Side-chain changes in a minibinder against RecX

We begin with a 90-residue minibinder that rests mainly through its first and fourth helices on regulatory protein RecX from Methanomicrobia, possibly just one domain of it. All structures and outcomes here are computer predictions, untested by experiment.

The target: MAEIAPAEAIRLFEERMAQGRYREAAKIREDYSLSAEPLQDAVRREYSRVLGIGEYSLAAELAKEYGLSKKMVVEAASRSFVRKVDGEQYKAAAEFAKKYDLPPEMVREAAIRAYNKSMDFGLAKNAADIAVDFELPDDMRIAAAEKAFAAHMDSGLYNKALKVAREYGLSPDLLREAETKAKGRR

The starting binder: SKAELRMEMLETIHELAENPGADPKKGAEQIAELAKLISKYFGLSEKEVAEKLEKLFAMPGISKKVSALGKNVKNKKTFEKFVKDLLKAA

Predicted structure:
């Protein structure tokens, strides 16, 4: 393994960063224990370039990883969030907003849209899981679980319906209905 | 059962569309499994379905397109139309 002077390691980092070879740049930083300050000008230039071509998630990641300003992290992350919402990637938007500590209201609004999209797509169980994961109101969680239960019952998938009823604590009447049908099938 | 297969295909399509390219290894595995399920269900070439799915989920705005096509998936008939429309979009 070749050893090189710190100044040369910084130049290698700058070259890799400018080429978009981020894993190699990160390895150079780690291998040579480079401090952040001499690297930040190169990272800022790449941040500006990728932000300008619409690579907002990448820009946010670079800013966060190399300790650029909080303002730069939030600007890129907010643009990435808006792009995801515009693309109807609502669950991804909610998860992304949590990762970058965007306002809790943004997380909740995206999560509600993710819930509604899953309900519209016929994936009520996924909607119930989103309600749990993002701590949405109990009535939303129960409504989705009841819809998932009904869909499984209508499809003859009684053991799946029973599992949903148990997992989400659905009413005793629904639990008994699923149990009875599952036993009757064998 | 066929109902379980349809649900599994629908879940996989939704997940692939939600964050395309975020995890390329997982995405490739999901496309391969989806191609197997779709080809078995519709009696289609697994290779041809896989190629179409790879192209489809690489398209910009695929989450929006999947959402629009999937609005009325309620039963076997609407599911089959949804998948056929999806493959045509590739």
């Amino acid at each position: 393994m070749a050893e090189i002077a710190p100044a040369e390691a910084i130049r290698l980092f700058e070259e890799r960063m400018a080429q978009g070879r981020y894993r190699e740049a990160a390895k150079i930083r780690e291998d040579y224990s480079l401090s952040a300050e001499p690297l930040q000008d190169a990272v800022r230039r790449e941040y500006s370039r990728v932000l300008g071509i619409g690579e907002y998630s990448l820009a946010a990641e670079l800013a966060k990883e190399y300790g650029l300003s909080k303002k730069m992290v939030v600007e890129a992350a907010s643009r990435s969030f808006v792009r995801k919402v515009d693309g109807e990637q609502y669950k991804a938007a909610a998860e992304f907003a949590k990762k970058y500590d965007l306002p809790p209201e943004m997380v909740r609004e995206a999560a509600i849209r993710a819930y509604n999209k899953s309900m519209d797509f016929g994936l009520a169980k996924n909607a119930a899981d989103i309600a749990v994961d993002f701590e949405l109101p109990d009535d939303m969680r129960i409504a989705a679980a009841e819809k998932a239960f009904a869909a499984h019952m209508d499809s003859g998938l009684y053991n799946k319906a029973l599992k949903v009823a148990r997992e989400y604590g659905l009413s005793p009447d629904l639990l008994r209905e699923a149990e009875t049908k599952a036993k009757g099938r064998r | 059962s066929k109902a379980e297969l349809r649900m599994e295909m629908l879940e996989t399509i939704h997940e692939l569309a939600e964050n395309p390219g975020a995890d390329p290894k997982k995405g490739a595995e999901q496309i391969a499994e989806l191609a197997k399920l779709i080809s078995k269900y519709f009696g289609l070439s697994e290779k041809e379905v896989a190629e179409k799915l790879e192209k489809l989920f690489a398209m910009p705005g695929i989450s929006k397109k999947v959402s629009a096509l999937g609005k009325n998936v309620k039963n076997k008939k609407t599911f089959e139309k949804f998948v056929k429309d999806l493959l045509k979009a590739a």

Along binder helix 1, Glu4 lies against the target's Leu157 and Lys160, while Leu10 and His14 cover the target's hydrophobic pair, Phe121 and Leu123. Binder Glu18 hydrogen-bonds to the target backbone from Tyr90 to Ala92 and forms a salt bridge with target Lys117. From helix 4, Lys64 and Ser67 meet the target loop at Glu88, and Val66 joins Phe82 of helix 5 against target Phe121. Every change is made in the binder and compared with the parent, the best design so far.

Trial 1. Lys71Arg, in a loop, leaves computed binding about the same. The lysine only grazes target Asp120, and the arginine grazes both Asp120 and Glu88 without forming a steady salt bridge. We keep the parent.

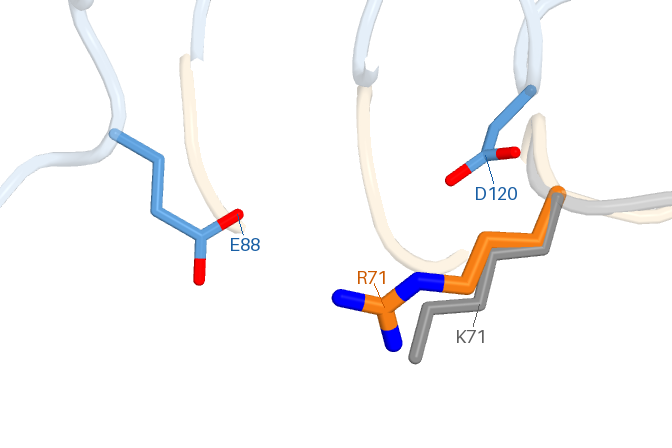
Lys71Arg near target Glu88 and Asp120, with the old side chain gray, the new one orange and target residues blue. Each close-up shows one of several predicted models, with close polar atoms joined by dashes; the description keeps to bonds found in a majority of the models.

Trial 2. With His14Phe, in helix 1, computed binding goes up. The new ring keeps histidine's contacts with target Lys117, Phe121 and Leu123 and adds Ser118. A larger, nonpolar ring probably suits this largely hydrophobic patch better. This design becomes the parent.

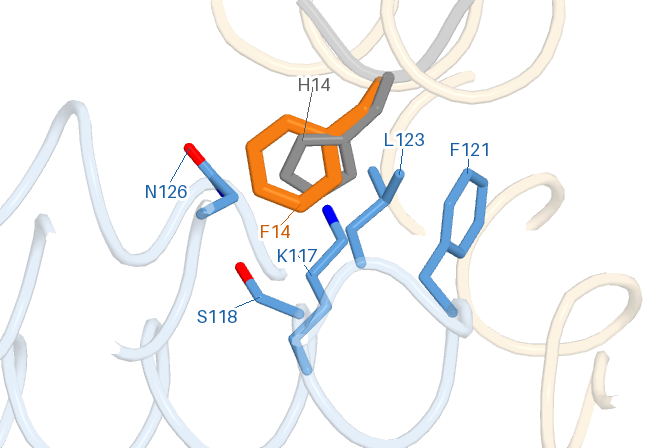
His14Phe among target Lys117, Ser118, Phe121 and Leu123.

Trial 3. Ser1Asn, at the binder's amino terminus, makes no real difference to computed binding. Asparagine rests against target Leu157, which serine only brushes, while a backbone hydrogen bond between binder Asn72 and target Asp120 disappears. Ser1 stays.

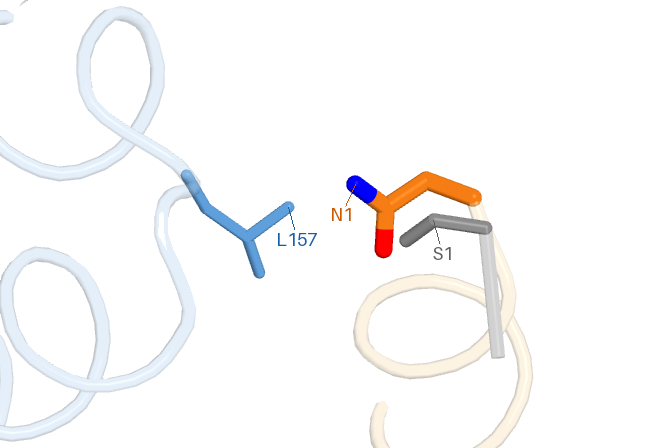
Ser1Asn beside target Leu157.

Trial 4. Asn72Leu sends computed binding down. This loop position loses its backbone hydrogen bond to target Asp120, and leucine finds no lasting partner. Binder Phe82 also leaves target Phe121, although Lys64 gains contact with target Gly87. Asparagine may support a loop shape that leucine does not, and it is retained.

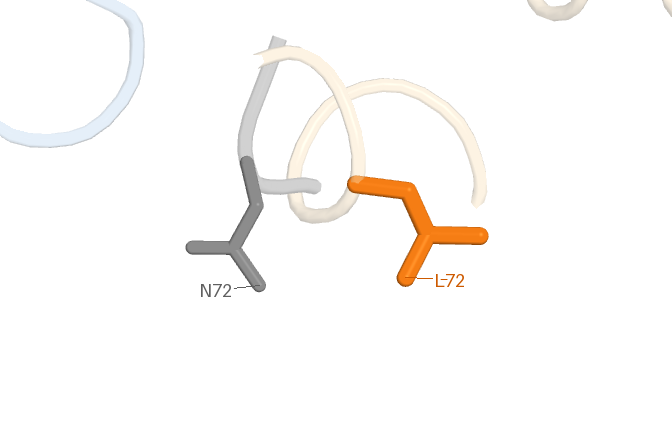
Asn72Leu, with the parent laid onto the new pose and no target residue near enough to draw.

Trial 5. For Ala3Gly+Glu18Leu+Val66Thr, in helices 1 and 4, computed binding goes down sharply. The binder can no longer be placed reliably. Leucine cannot make Glu18's side-chain hydrogen bonds, threonine would put a hydroxyl by target Phe121, and glycine tends to loosen helices. Any of these could contribute, and none is kept.

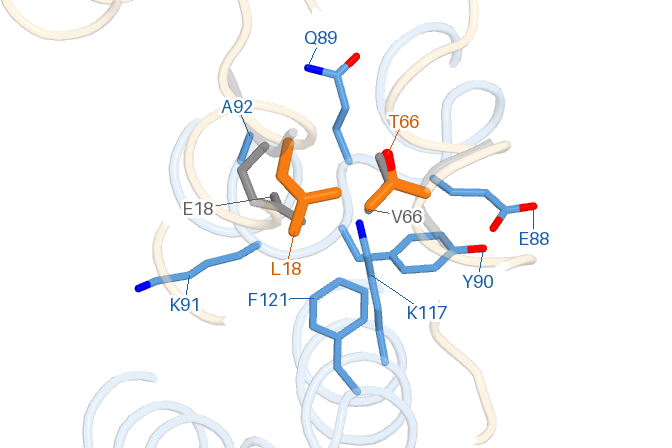
Glu18Leu+Val66Thr laid onto the parent's pose, with target Glu88 to Ala92, Lys117 and Phe121.

Trial 6. Ser67Leu, in helix 4, takes computed binding far down, leaving no trustworthy pose. Serine hydrogen-bonds to target Glu88 and Lys117. Leucine's side chain offers no such bonds, and its greasy bulk probably fits poorly between two charged residues. The parent stands.

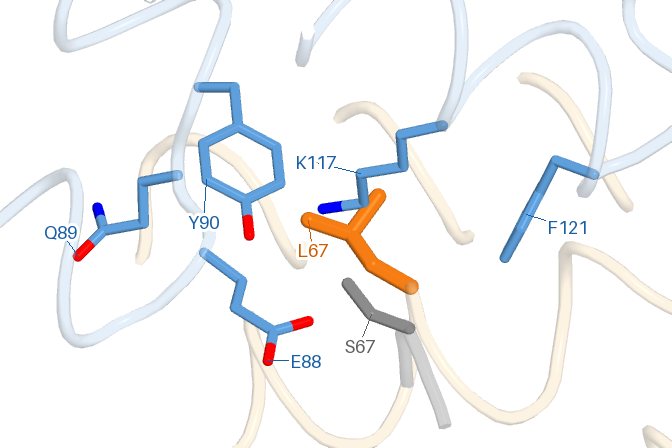
Ser67Leu laid onto the parent's pose, near target Glu88, Lys117 and Phe121.

Trial 7. Ala17Lys, in helix 1, brings computed binding up. Alanine hardly reaches target Gln89, whereas lysine hydrogen-bonds to the backbone of target Glu88. Elsewhere, binder Glu18 gains a bond to the backbone of target Tyr90, and Val73 settles on target Phe121 as Leu10 leaves it. Target Lys117 loses its salt bridge to Glu18 and trades its hydrogen bond with Ser67 for packing. The new bonds to the target backbone plausibly outweigh the losses. We carry Lys17 forward.

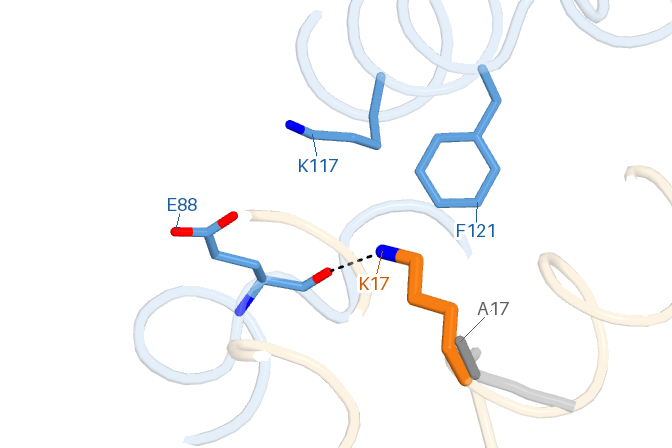
Ala17Lys with target Glu88, Lys117 and Phe121.

Trial 8. After Glu4Asp, early in helix 1, computed binding goes down steeply, and the binder's placement becomes uncertain. Glutamate lies against target Leu157 and Lys160 and forms a salt bridge with the lysine. Aspartate has the same charge but is one carbon shorter, which suggests that reach matters. Glu4 remains.

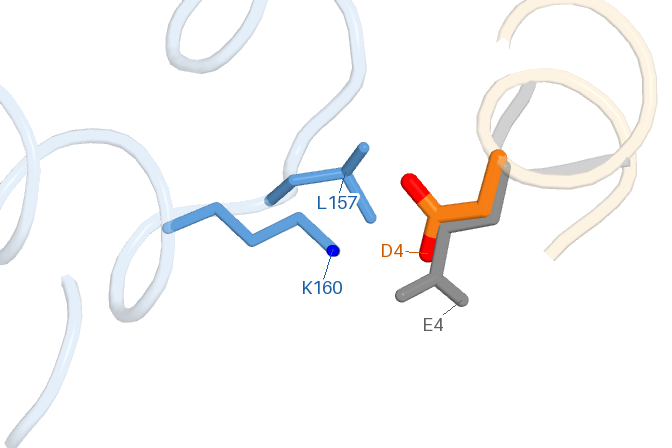
Glu4Asp laid onto the parent's pose, beside target Leu157 and Lys160.

Trial 9. Ser63Asn+Lys64Pro+Val73Lys drives computed binding far down, with no dependable pose to inspect. In the parent, Ser63 and Lys64 of helix 4 meet target Gly87 to Gln89, and loop residue Val73 sits on target Phe121. Proline may disturb the helix, and lysine would bring charge to a nonpolar contact, but we cannot separate the effects. All three are dropped.

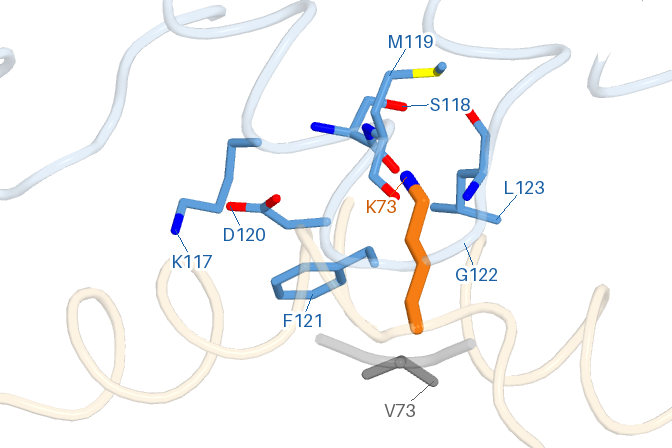
Val73Lys laid onto the parent's pose, with target Lys117 to Leu123.

Trial 10. With Pro20Val+Ala22Gln+Ile62Val, computed binding goes up. In the loop after helix 1, Val20 hydrogen-bonds through its backbone to target Gln89, perhaps because valine has the amide hydrogen that proline lacks. Gln22 skims target Lys84, and position 62 in helix 4 still has no steady contact. Binder Lys17 adds contacts with target Gln89 and Phe121, Ser63 bonds to the backbone of target Gly87, and Val66 eases off Phe121. No change can be credited alone, and all three enter the parent.

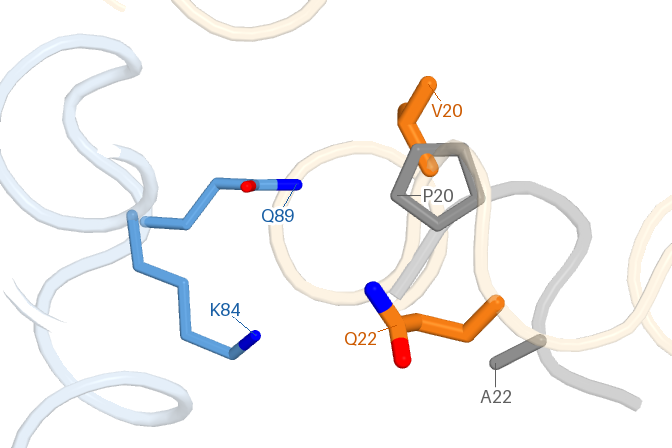
Pro20Val+Ala22Gln near target Lys84 and Gln89.

Trial 11. Ser63Asp, in helix 4, pushes computed binding a long way down. Serine's bond to the backbone of target Gly87 gives way to a negative charge near target Glu88, so repulsion is a likely cause. Binder Gln22 gains hydrogen bonds, but Glu4 loses its salt bridge and Lys17 its contacts with target Glu88 and Phe121. We keep serine.

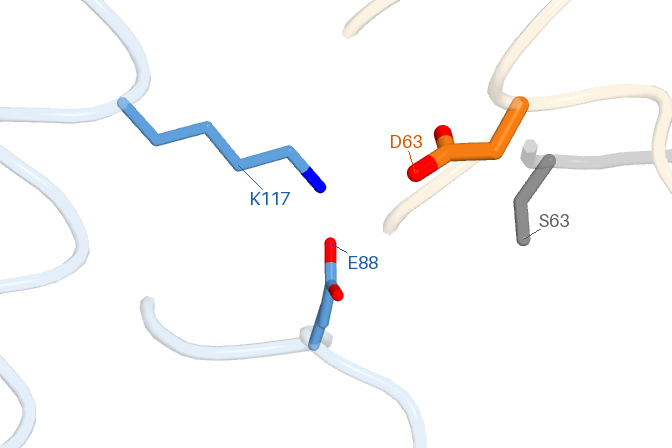
Ser63Asp near target Glu88 and Lys117, with the parent laid onto the new pose.

Trial 12. Under Glu18Leu+Val66Met+Phe82Trp, computed binding goes down heavily, and no convincing pose emerges. Leucine again removes the carboxylate that bonds to the target backbone at Tyr90 to Ala92. The two larger side chains might also crowd target Phe121, so the cause remains open. The parent is unchanged.

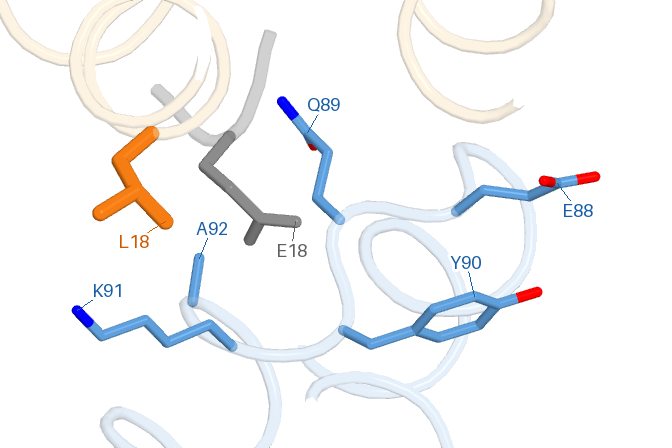
Glu18Leu laid onto the parent's pose, with target Glu88 to Ala92.

Trial 13. Leu10Lys+Glu11Ala+Val20Asn brings computed binding far down and leaves the pose in doubt. In the parent, Leu10 rests on target Leu123, Glu11 scarcely reaches it, and Val20's backbone bonds to target Gln89. A charge at the hydrophobic contact is a reasonable suspect, though it is not tested alone. None is carried forward.

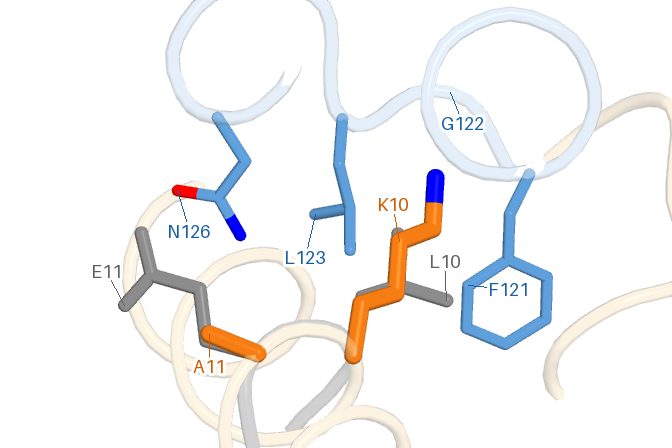
Leu10Lys+Glu11Ala near target Phe121, Leu123 and Asn126.

Trial 14. With Gln22His, computed binding holds about level. Where glutamine only skims target Lys84, histidine lies against it and hydrogen-bonds to target Gln89. These extra loop contacts bring no clear benefit, for reasons the structure does not reveal. Gln22 stays.

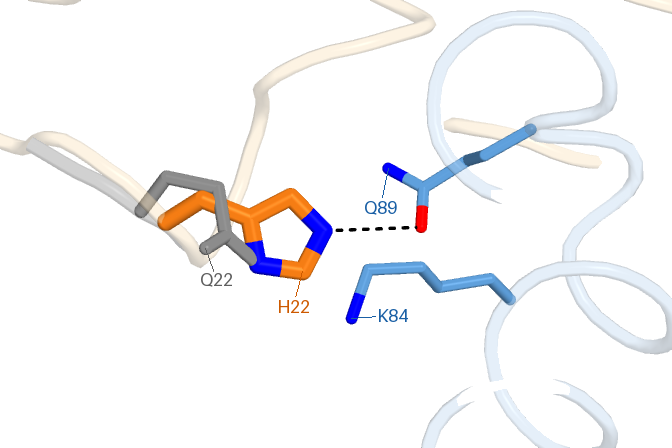
Gln22His beside target Lys84 and Gln89.

Trial 15. Val73Gln sends computed binding sharply down. Glutamine still touches target Phe121, but valine's backbone hydrogen bonds with target Asp120 and Gly122 are gone. Binder Lys64, Ser67 and Phe82 also lose contacts, although Gln22 gains some. Compact, nonpolar valine may seat this loop so that the backbones can pair, and we keep it.

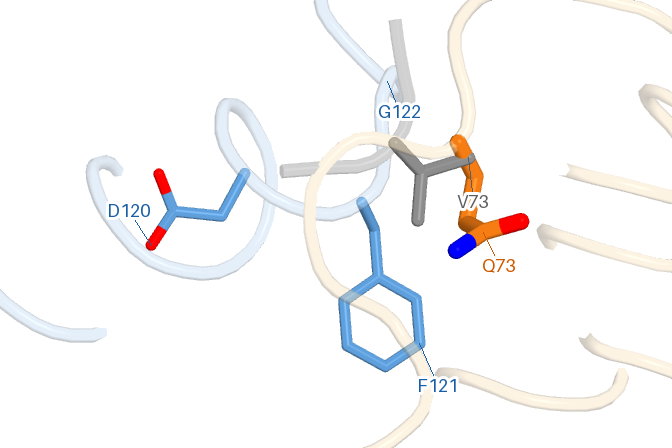
Val73Gln with target Asp120, Phe121 and Gly122.

Trial 16. For Leu10Val, computed binding goes down by a wide margin, and the binder has no reliable placement. Valine is still hydrophobic, but it may be too short to reach target Leu123 as leucine does, and it is less suited to a helix. Leu10 remains.

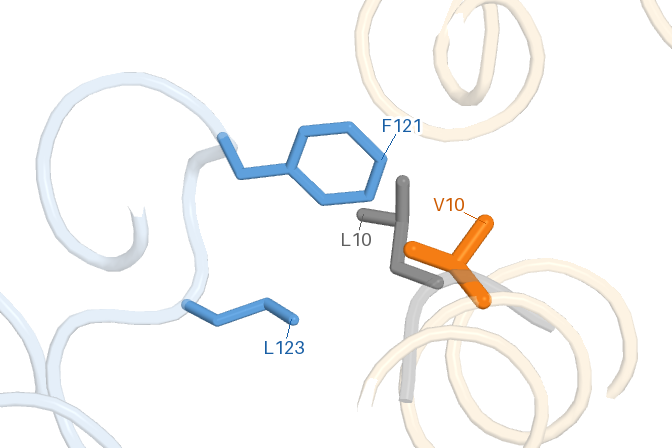
Leu10Val beside target Phe121 and Leu123.

Trial 17. Ser67Asn leaves computed binding essentially unchanged. Asparagine keeps a hydrogen bond to target Glu88, adds one to its backbone, and still touches target Lys117, though without serine's hydrogen bond. Elsewhere, binder Phe14 and Val66 gain packing, Ser63 switches backbone partners, and Lys17 and Val20 each lose a hydrogen bond. The exchanges seem to balance, and the parent stands.

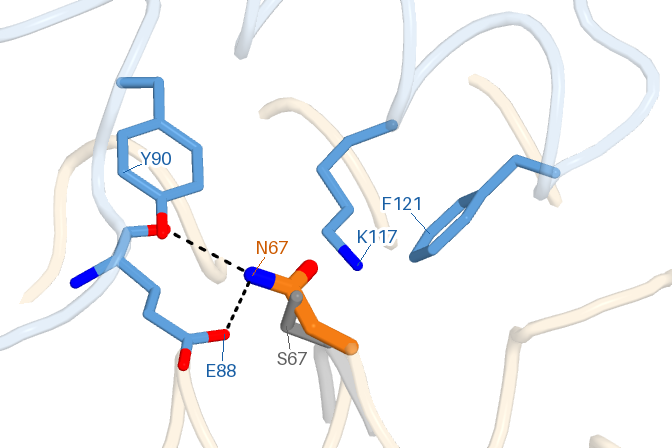
Ser67Asn among target Glu88, Tyr90, Lys117 and Phe121.

Trial 18. With Glu18Asp+Ser67Ala+Val73Glu, computed binding goes far down. The binder adopts a different pose, in which none of these positions holds a steady target contact. A shorter acid, a missing hydroxyl and a new charge near target Asp120 and Phe121 could each disfavor the old arrangement. We keep the parent.

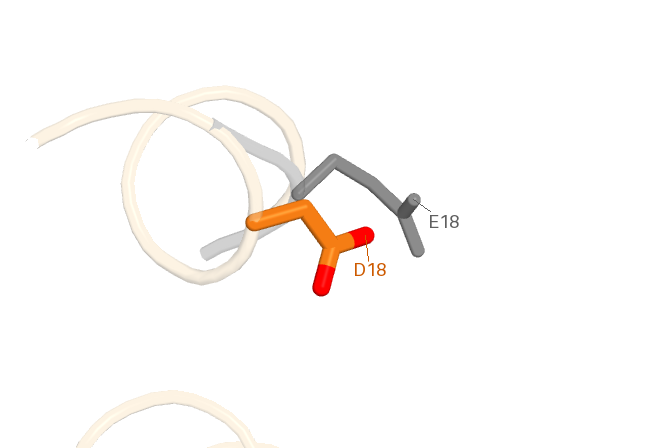
Glu18Asp, with the parent laid onto the new pose and no target residue near enough to draw.

The best design overall is the one from trial 10, carrying His14Phe+Ala17Lys+Pro20Val+Ala22Gln+Ile62Val. Its computed binding is far above that of the start, and its interface is predicted with confidence.

The final binder: SKAELRMEMLETIFELKENVGQDPKKGAEQIAELAKLISKYFGLSEKEVAEKLEKLFAMPGVSKKVSALGKNVKNKKTFEKFVKDLLKAA

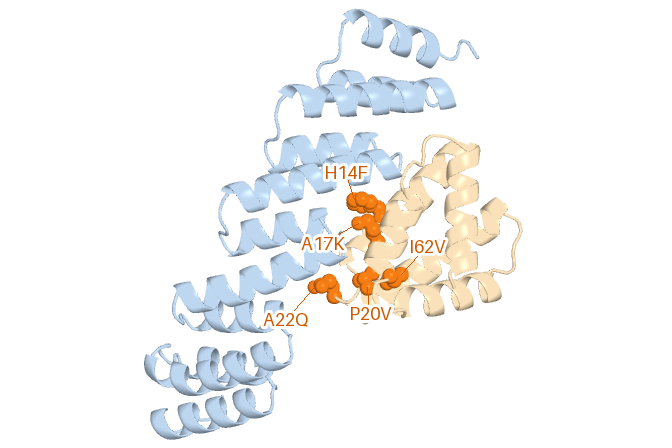
The final complex, with the target pale blue, the binder pale orange and side chains that differ from the start as orange spheres.

So what does this target want from a binder? Over its Phe121 and Leu123, the predictions favor well-fitted nonpolar side chains: phenylalanine at binder position 14, leucine at 10 and valine at 73, with Phe82 alongside. Around its Gly87 to Ala92, they favor hydrogen bonds, many to the backbone, from lysine at 17, serine at 63 and a small polar residue, serine or asparagine, at 67. Binder Glu18 and the backbone of Val20 also bond here, though neither position is changed alone. Toward target Lys160, the predictions favor the full reach of glutamate at 4.

They argue against shortening binder residue 4 or 10, placing an acid at 63 beside target Glu88, putting leucine at 67, or disturbing the loop at 72 and 73 that pairs with the target backbone. Extra contacts at the rim, as at positions 1, 22 and 71, leave computed binding about where it is.